Designing a minibinder for an SCP2 domain

The target is an SCP2 domain-containing protein from Chloroflexota.

Target sequence: MPPTIKELMTEVIKTAFVPEKAAGVDTVVQFKFTGSQASDWFVVIKDQTCECTEGLHASPRMTMTADSDDYIKIATGEMDATMAFMKGKVKVAGDMGVALSMGKYFKFGKES

Starting binder sequence: PRRRYDAAGGFFEFFYDNPEVVELYERLLELLRDGGSEAARREAEEIREEMMEIAERHVEERERRYREEARQ

Folding the sequences together gives this model.
């Protein structure tokens, strides 16, 4: 069964988090999903921990927006993430230094 | 075996591995806000083309790596 947005945001993102790479980091990233599982989630990275909460944060440093079905296809590998971004299926706004650093804080697709 | 999901992240890896894309994307977003002079539209098109070249290279290198790992 494919994952739900809730499973991705509450369970999977925590397993991908690499605390060793986040020393001194204090930031908030907003995820906004549209479509069949429309919902908003924000991730707080602080004190080398990662907490994800459903809702809208008042002042996120960066926001990612995507259709929920597309995002699930990206997460499962059914849709290539890079090409999805290039086609506009994933939109990123805000502090792009934070966007770049997310690749440092998380090891996606990695078994541990 | 563990189930593997890319919960947020293949395009963050794209940015992290190709940081010049982030600069191009920021410039692209500025040009789109600028309201569409001919010069801005031409530059935006050039930036999109450059970003796509980087993206295509990134995907091909990842696919090549996967094929190599599968043979080991």
């Amino acid at each position: 069964m494919p994952p739900t947005i809730k499973e991705l945001m509450t369970e999977v993102i925590k397993t991908a988090f690499v605390p060793e790479k986040a020393a001194g980091v204090d930031t908030v990233v907003q995820f906004k999903f549209t479509g069949s599982q429309a919902s908003d989630w924000f991730v707080v990275i602080k004190d080398q921990t990662c907490e994800c909460t459903e809702g809208l944060h008042a002042s996120p440093r960066m926001t990612m927006t995507a259709d929920s079905d597309d995002y699930i296809k990206i997460a499962t590998g059914e849709m290539d993430a890079t090409m999805a971004f290039m086609k506009g299926k994933v939109k990123v706004a805000g502090d792009m230094g934070v966007a770049l650093s997310m690749g440092k804080y998380f090891k996606f697709g990695k078994e541990s | 075996p563990r189930r593997r999901y890319d919960a947020a992240g293949g395009f963050f890896e794209f940015f992290y591995d190709n940081p010049e894309v982030v600069e191009l994307y920021e410039r692209l977003l500025e040009l789109l806000r600028d309201g569409g002079s001919e010069a801005a539209r031409r530059e935006a098109e050039e930036i999109r083309e450059e970003m796509m070249e980087i993206a295509e290279r990134h995907v091909e290198e990842r696919e090549r790596r996967y094929r190599e790992e599968a043979r080991q």

All structures and binding outcomes here are computed predictions, and none has been measured.

1. Problem: In the starting design, the first parent, helical M51 rests against target F85 and M86. What does mutating M to L at position 51 do? Solution: Predicted affinity falls. Leucine keeps M86 but loses F85, perhaps because its branched side chain lacks methionine's reach.

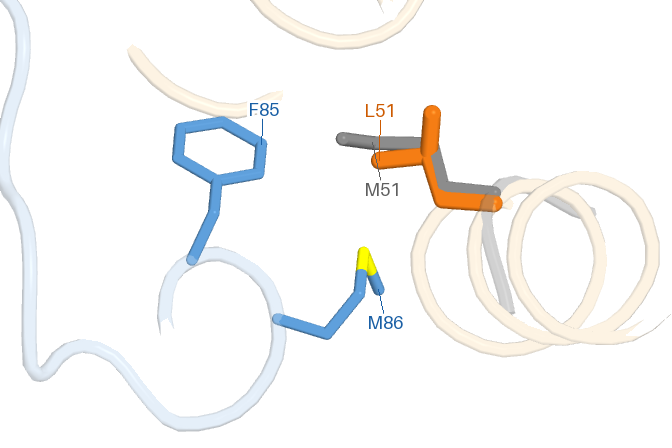
M to L at binder position 51 beside target F85 and M86, with the old side chain gray, the new one orange and target residues blue. Only one of the repeated predictions is pictured each time, with dashes for its possible hydrogen bonds; a bond that most other predictions lack is treated as absent in the text.

2. Problem: Binder loop residue G9 only grazes target F108. How does G to L at position 9 fare? Solution: The modelled interaction gets stronger, and this candidate becomes the parent. Leucine meets target I13, F106 and F108, probably covering a hydrophobic patch that glycine leaves open. The gain comes despite a lost backbone hydrogen bond between binder D6 and target A75.

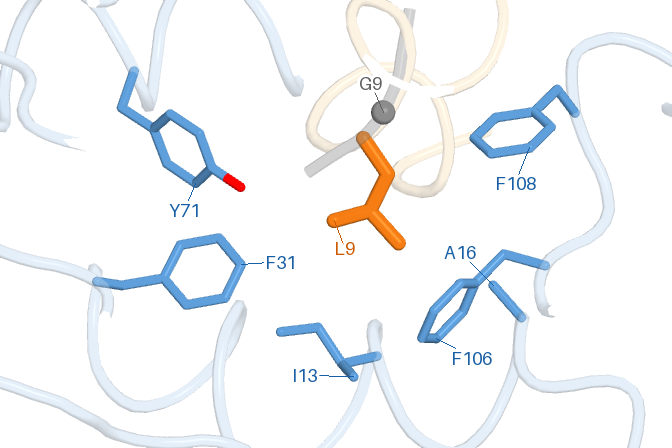
G to L at binder position 9, with target I13, F106 and F108.

3. Problem: R2, in the binder's opening loop, has no lasting contact with the target. Does R to Q at position 2 matter? Solution: Predicted affinity holds level, and the parent stays. Glutamine merely brushes target K110, suggesting that neither side chain contributes much.

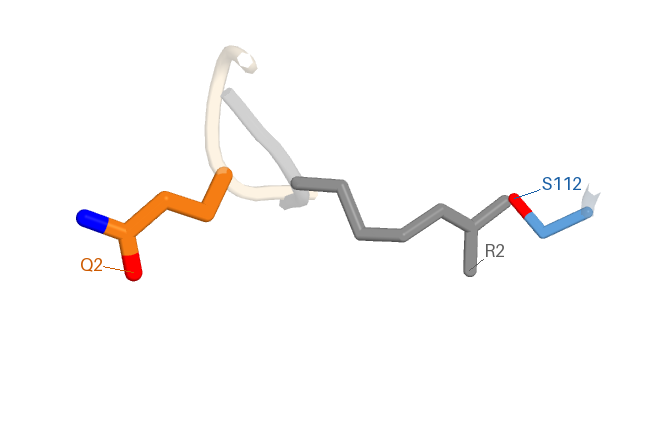
R to Q at binder position 2, with target S112.

4. Problem: F12, in the binder's first helix, nestles among target F31, M62, A99 and M102. What follows from F to R at position 12? Solution: Predicted affinity falls sharply. The candidate cannot be placed reliably on the target, so its contacts are unknown. Burying a charge in this oily pocket, in place of an aromatic ring, is probably too costly.

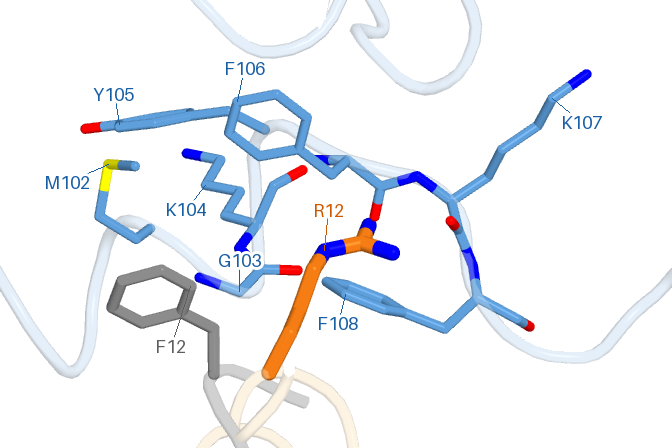
F to R at binder position 12, overlaid on the parent's pose, with target M102 through F108.

5. Problem: Binder loop residue Y5 lies against target P3, L8 and V12. What is the effect of Y to I at position 5? Solution: The modelled interaction is about as strong as before, so the parent is kept. Isoleucine retains only V12, which suggests that the ring's other contacts are dispensable.

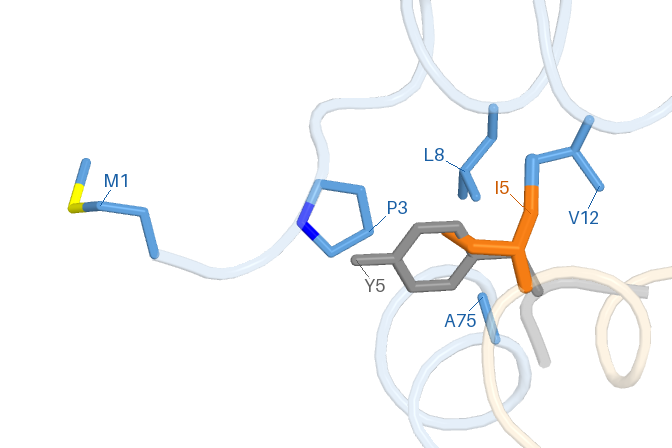
Y to I at binder position 5, with target P3, L8 and V12.

6. Problem: Y16, in the binder's first helix, covers target G103 and K104. How does Y to I at position 16 compare? Solution: This candidate is predicted to bind more weakly. Isoleucine keeps those contacts and adds L100, while binder F12 loses target F31. The contacts give no clear explanation, though a flat ring may suit the surface over a glycine better.

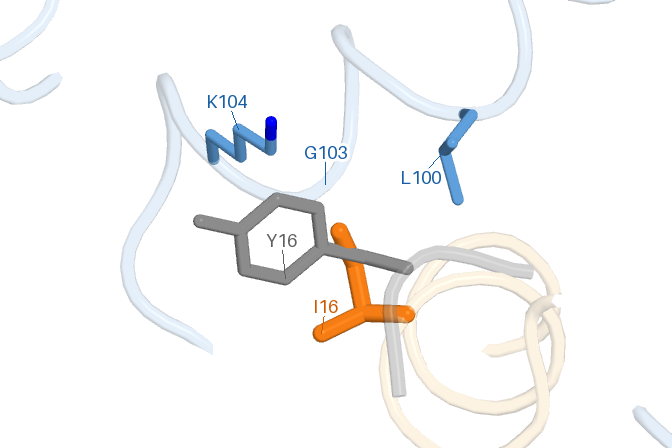
Y to I at binder position 16, with target L100, G103 and K104.

7. Problem: M52, in the binder's third helix, touches target M83 and M86. What comes of M to Y at position 52? Solution: Predicted affinity hardly moves, and the mutation is not kept. Tyrosine preserves the packing and hydrogen-bonds to the M86 backbone, but binder F12 loses target F31. An extra hydrogen bond need not pay, since it must compete with water.

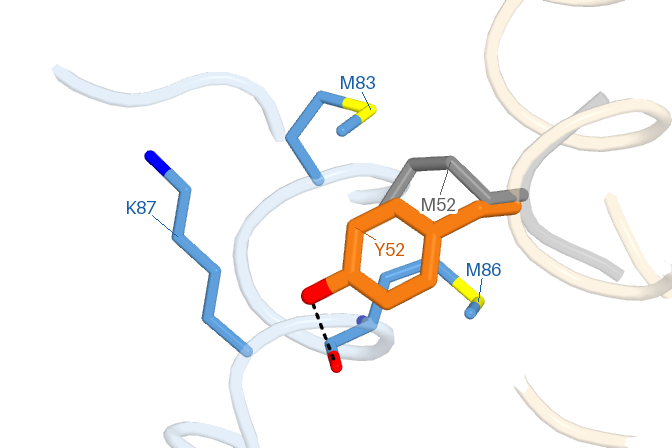
M to Y at binder position 52, with target M83, M86 and K87.

8. Problem: Binder Y5 contacts target P3, L8 and V12, while V22 in the second helix contacts target M96 and L100. What happens with Y to P at position 5 plus V to A at position 22? Solution: Predicted binding is essentially unchanged, and the parent stands. Proline keeps V12, and alanine only skims its former partners. New contacts, including binder P19 with target L100, may compensate, but the mutations' separate effects are unknown.

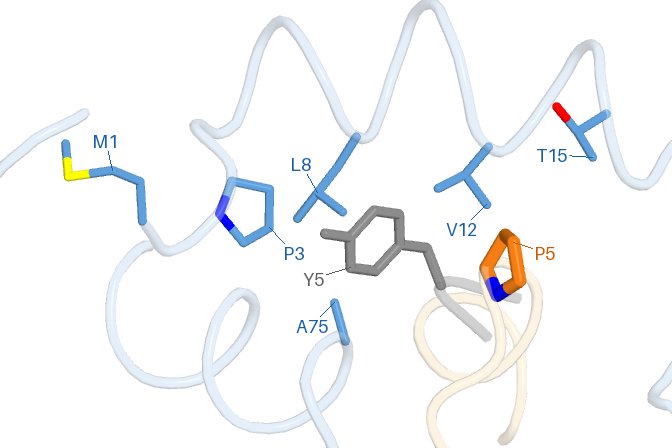
Y to P at binder position 5, with target P3, L8 and V12.

9. Problem: Binder R2 makes no persistent target contact, and Y5 touches target P3, L8 and V12. How does R to P at position 2 fare alongside Y to P at position 5? Solution: The pair is predicted to boost binding and gives the new parent. Binder P2 stays free and P5 keeps V12, while binder D6, F15 and Y16 gain target F108, M96 and L100, respectively. The prolines may stiffen the loop in a useful shape, though neither is tested alone.

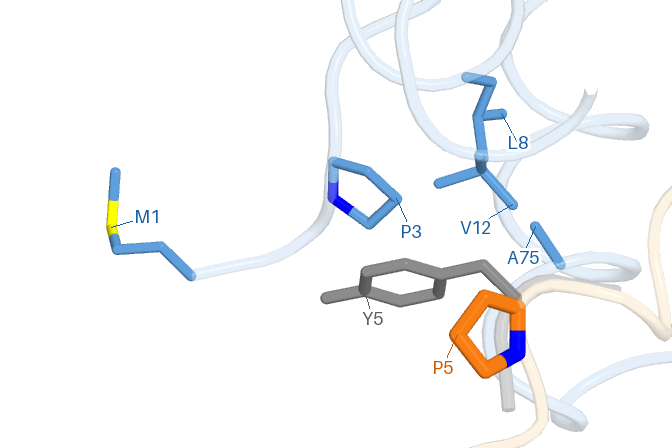
Y to P at binder position 5, with target P3, L8, V12 and A75.

10. Problem: Binder loop residue R4 brushes target A75 and K110, and R62 in the third helix forms a salt bridge with target D80. What about R to Y at position 4 with R to Y at position 62? Solution: The modelled interaction gets weaker. Y4 grazes A75 and Y62 finds no stable partner, although binder E69 now pairs with target K110. Losing the D80 bridge is a plausible cause, but either mutation could be responsible.

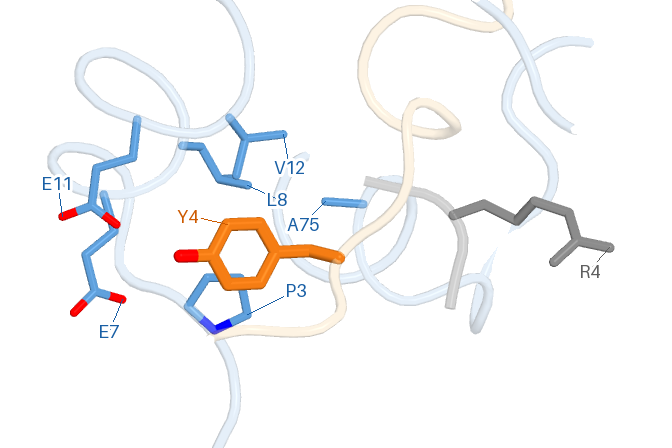
R to Y at binder position 4, the old binder overlaid on the new pose, with target L8, V12 and A75.

11. Problem: F11, in the binder's first helix, presses on target M64, V90 and V92. What does F to V at position 11 bring? Solution: Predicted affinity rises, making this candidate the parent. Valine gives up V92, keeps M64 and V90, and adds A81 and F85, while binder F12 gains target F31 and M64. The smaller side chain probably lets the helix settle more snugly.

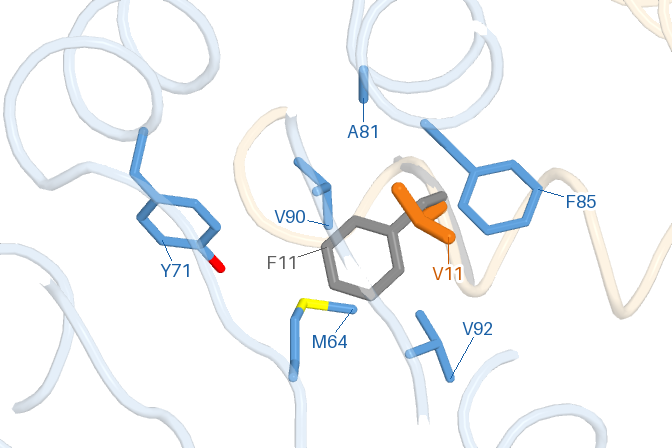
F to V at binder position 11, with target M64, A81, F85, V90 and V92.

12. Problem: Binder loop residue D6 leans on target F108. Does D to N at position 6 alter things? Solution: Predicted binding stays much the same, so aspartate remains. Asparagine makes only glancing contact with target V12, I13, A16, K107 and F108. The negative charge seems to matter little.

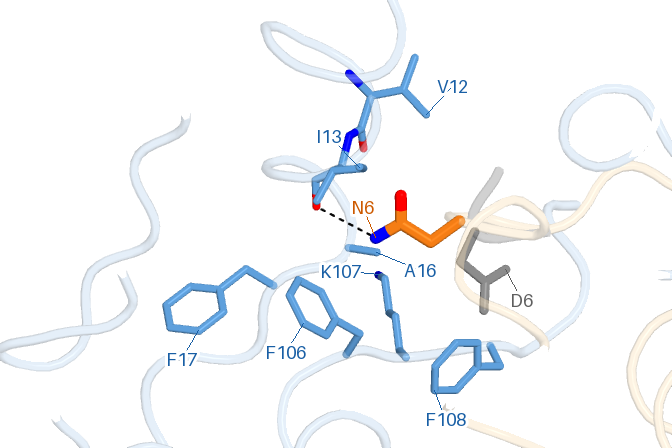
D to N at binder position 6, with target V12, I13, A16, K107 and F108.

13. Problem: E13, in the binder's first helix, also lies against target F108. What results from E to Q at position 13? Solution: The modelled interaction holds steady, as does the parent. Glutamine keeps the contact, which probably depends on side-chain shape more than charge.

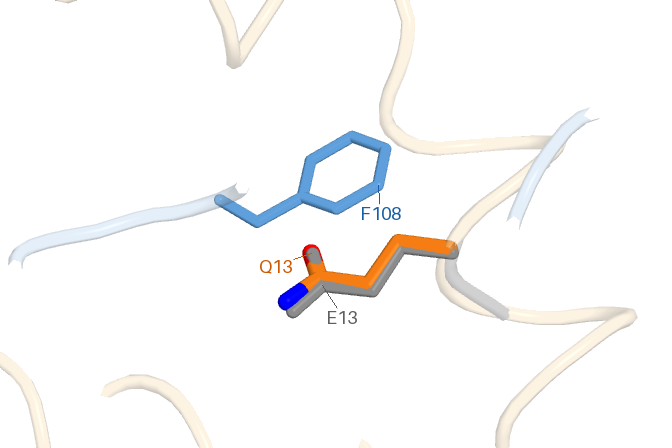
E to Q at binder position 13, with target F108.

14. Problem: Binder L9 sits among target I13, F106 and F108. How does L to N at position 9 turn out? Solution: This mutation is predicted to diminish binding. Asparagine keeps only F108, and binder F12 loses target F31. Although close to leucine in size, a polar amide is likely a poor match for this greasy patch.

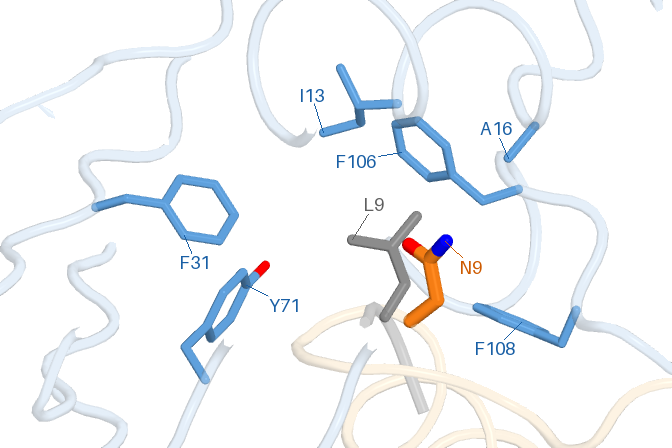
L to N at binder position 9, with target I13, F106 and F108.

15. Problem: Y25, in the binder's second helix, touches target F85, V92 and M96 and hydrogen-bonds to the V92 backbone, while H58 in the third helix meets target T82. What follows from Y to Q at position 25 and H to W at position 58? Solution: Predicted affinity falls. Glutamine keeps F85, M96 and the hydrogen bond but no longer packs against V92, and binder V11 loses target V90. Tryptophan still meets only T82. Reduced hydrophobic packing may be the cause, though the mutations cannot be separated.

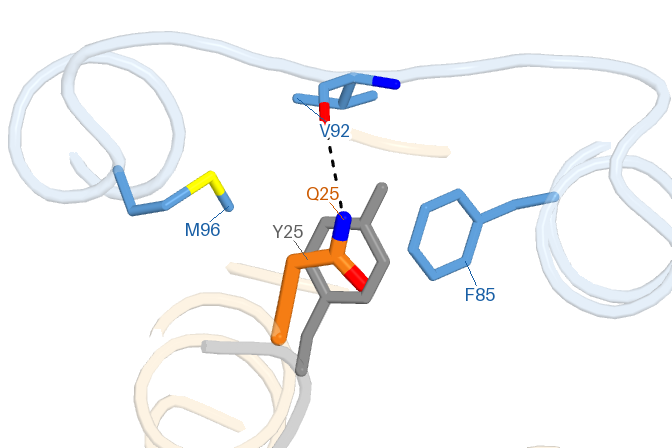
Y to Q at binder position 25, with target F85, V92 and M96.

16. Problem: V59, in the binder's third helix, rests on target T82 and M83. What does V to Y at position 59 do? Solution: The candidate is predicted to bind more weakly. Tyrosine trades T82 for D80, and binder M52 and Y66 lose target M83 and G109, respectively. The bulky ring may nudge the helix out of place.

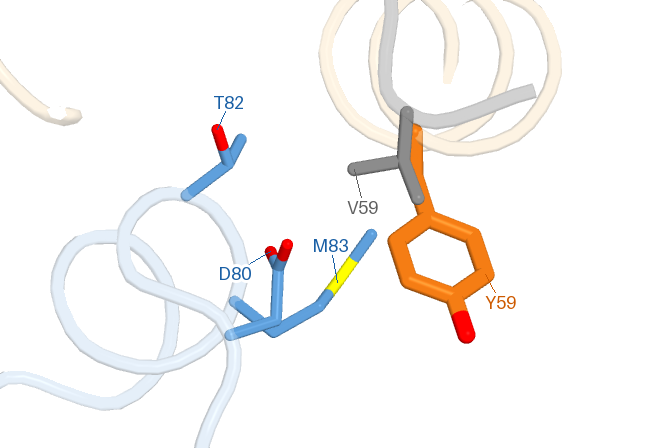
V to Y at binder position 59, with target D80, T82 and M83.

The best design is candidate 11, which carries R to P at position 2, Y to P at position 5, G to L at position 9 and F to V at position 11. It is predicted to bind far more tightly than the starting design, with a confidently modelled interface.

Final binder sequence: PPRRPDAALGVFEFFYDNPEVVELYERLLELLRDGGSEAARREAEEIREEMMEIAERHVEERERRYREEARQ

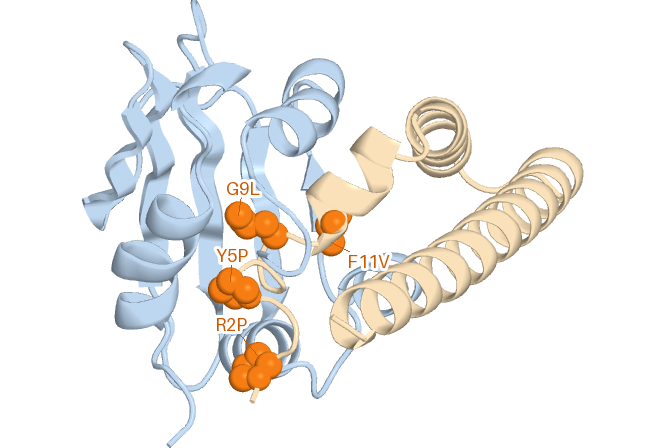
The final complex, with the target pale blue, the binder pale orange and side chains that differ from the start as orange spheres.

The predictions favor hydrophobic side chains sized to their sites: leucine at binder position 9 against target I13, F106 and F108, compact valine at 11 near target M64 and V90, and phenylalanine at 12 among target F31, M62 and M102. They prefer tyrosine at 16, methionine at 51 and valine at 59 to the replacements tried. Binder F14 and F15 also cover target F85, but are untested.

Paired mutations give more tentative support to prolines at binder positions 2 and 5, tyrosine at 25, and arginine at 62 opposite target D80. Positions 6, 13 and 52 tolerate the changes tried. The predictions argue against a polar residue at 9, a large ring at 11 or 59 and, most strongly, a buried positive charge at 12.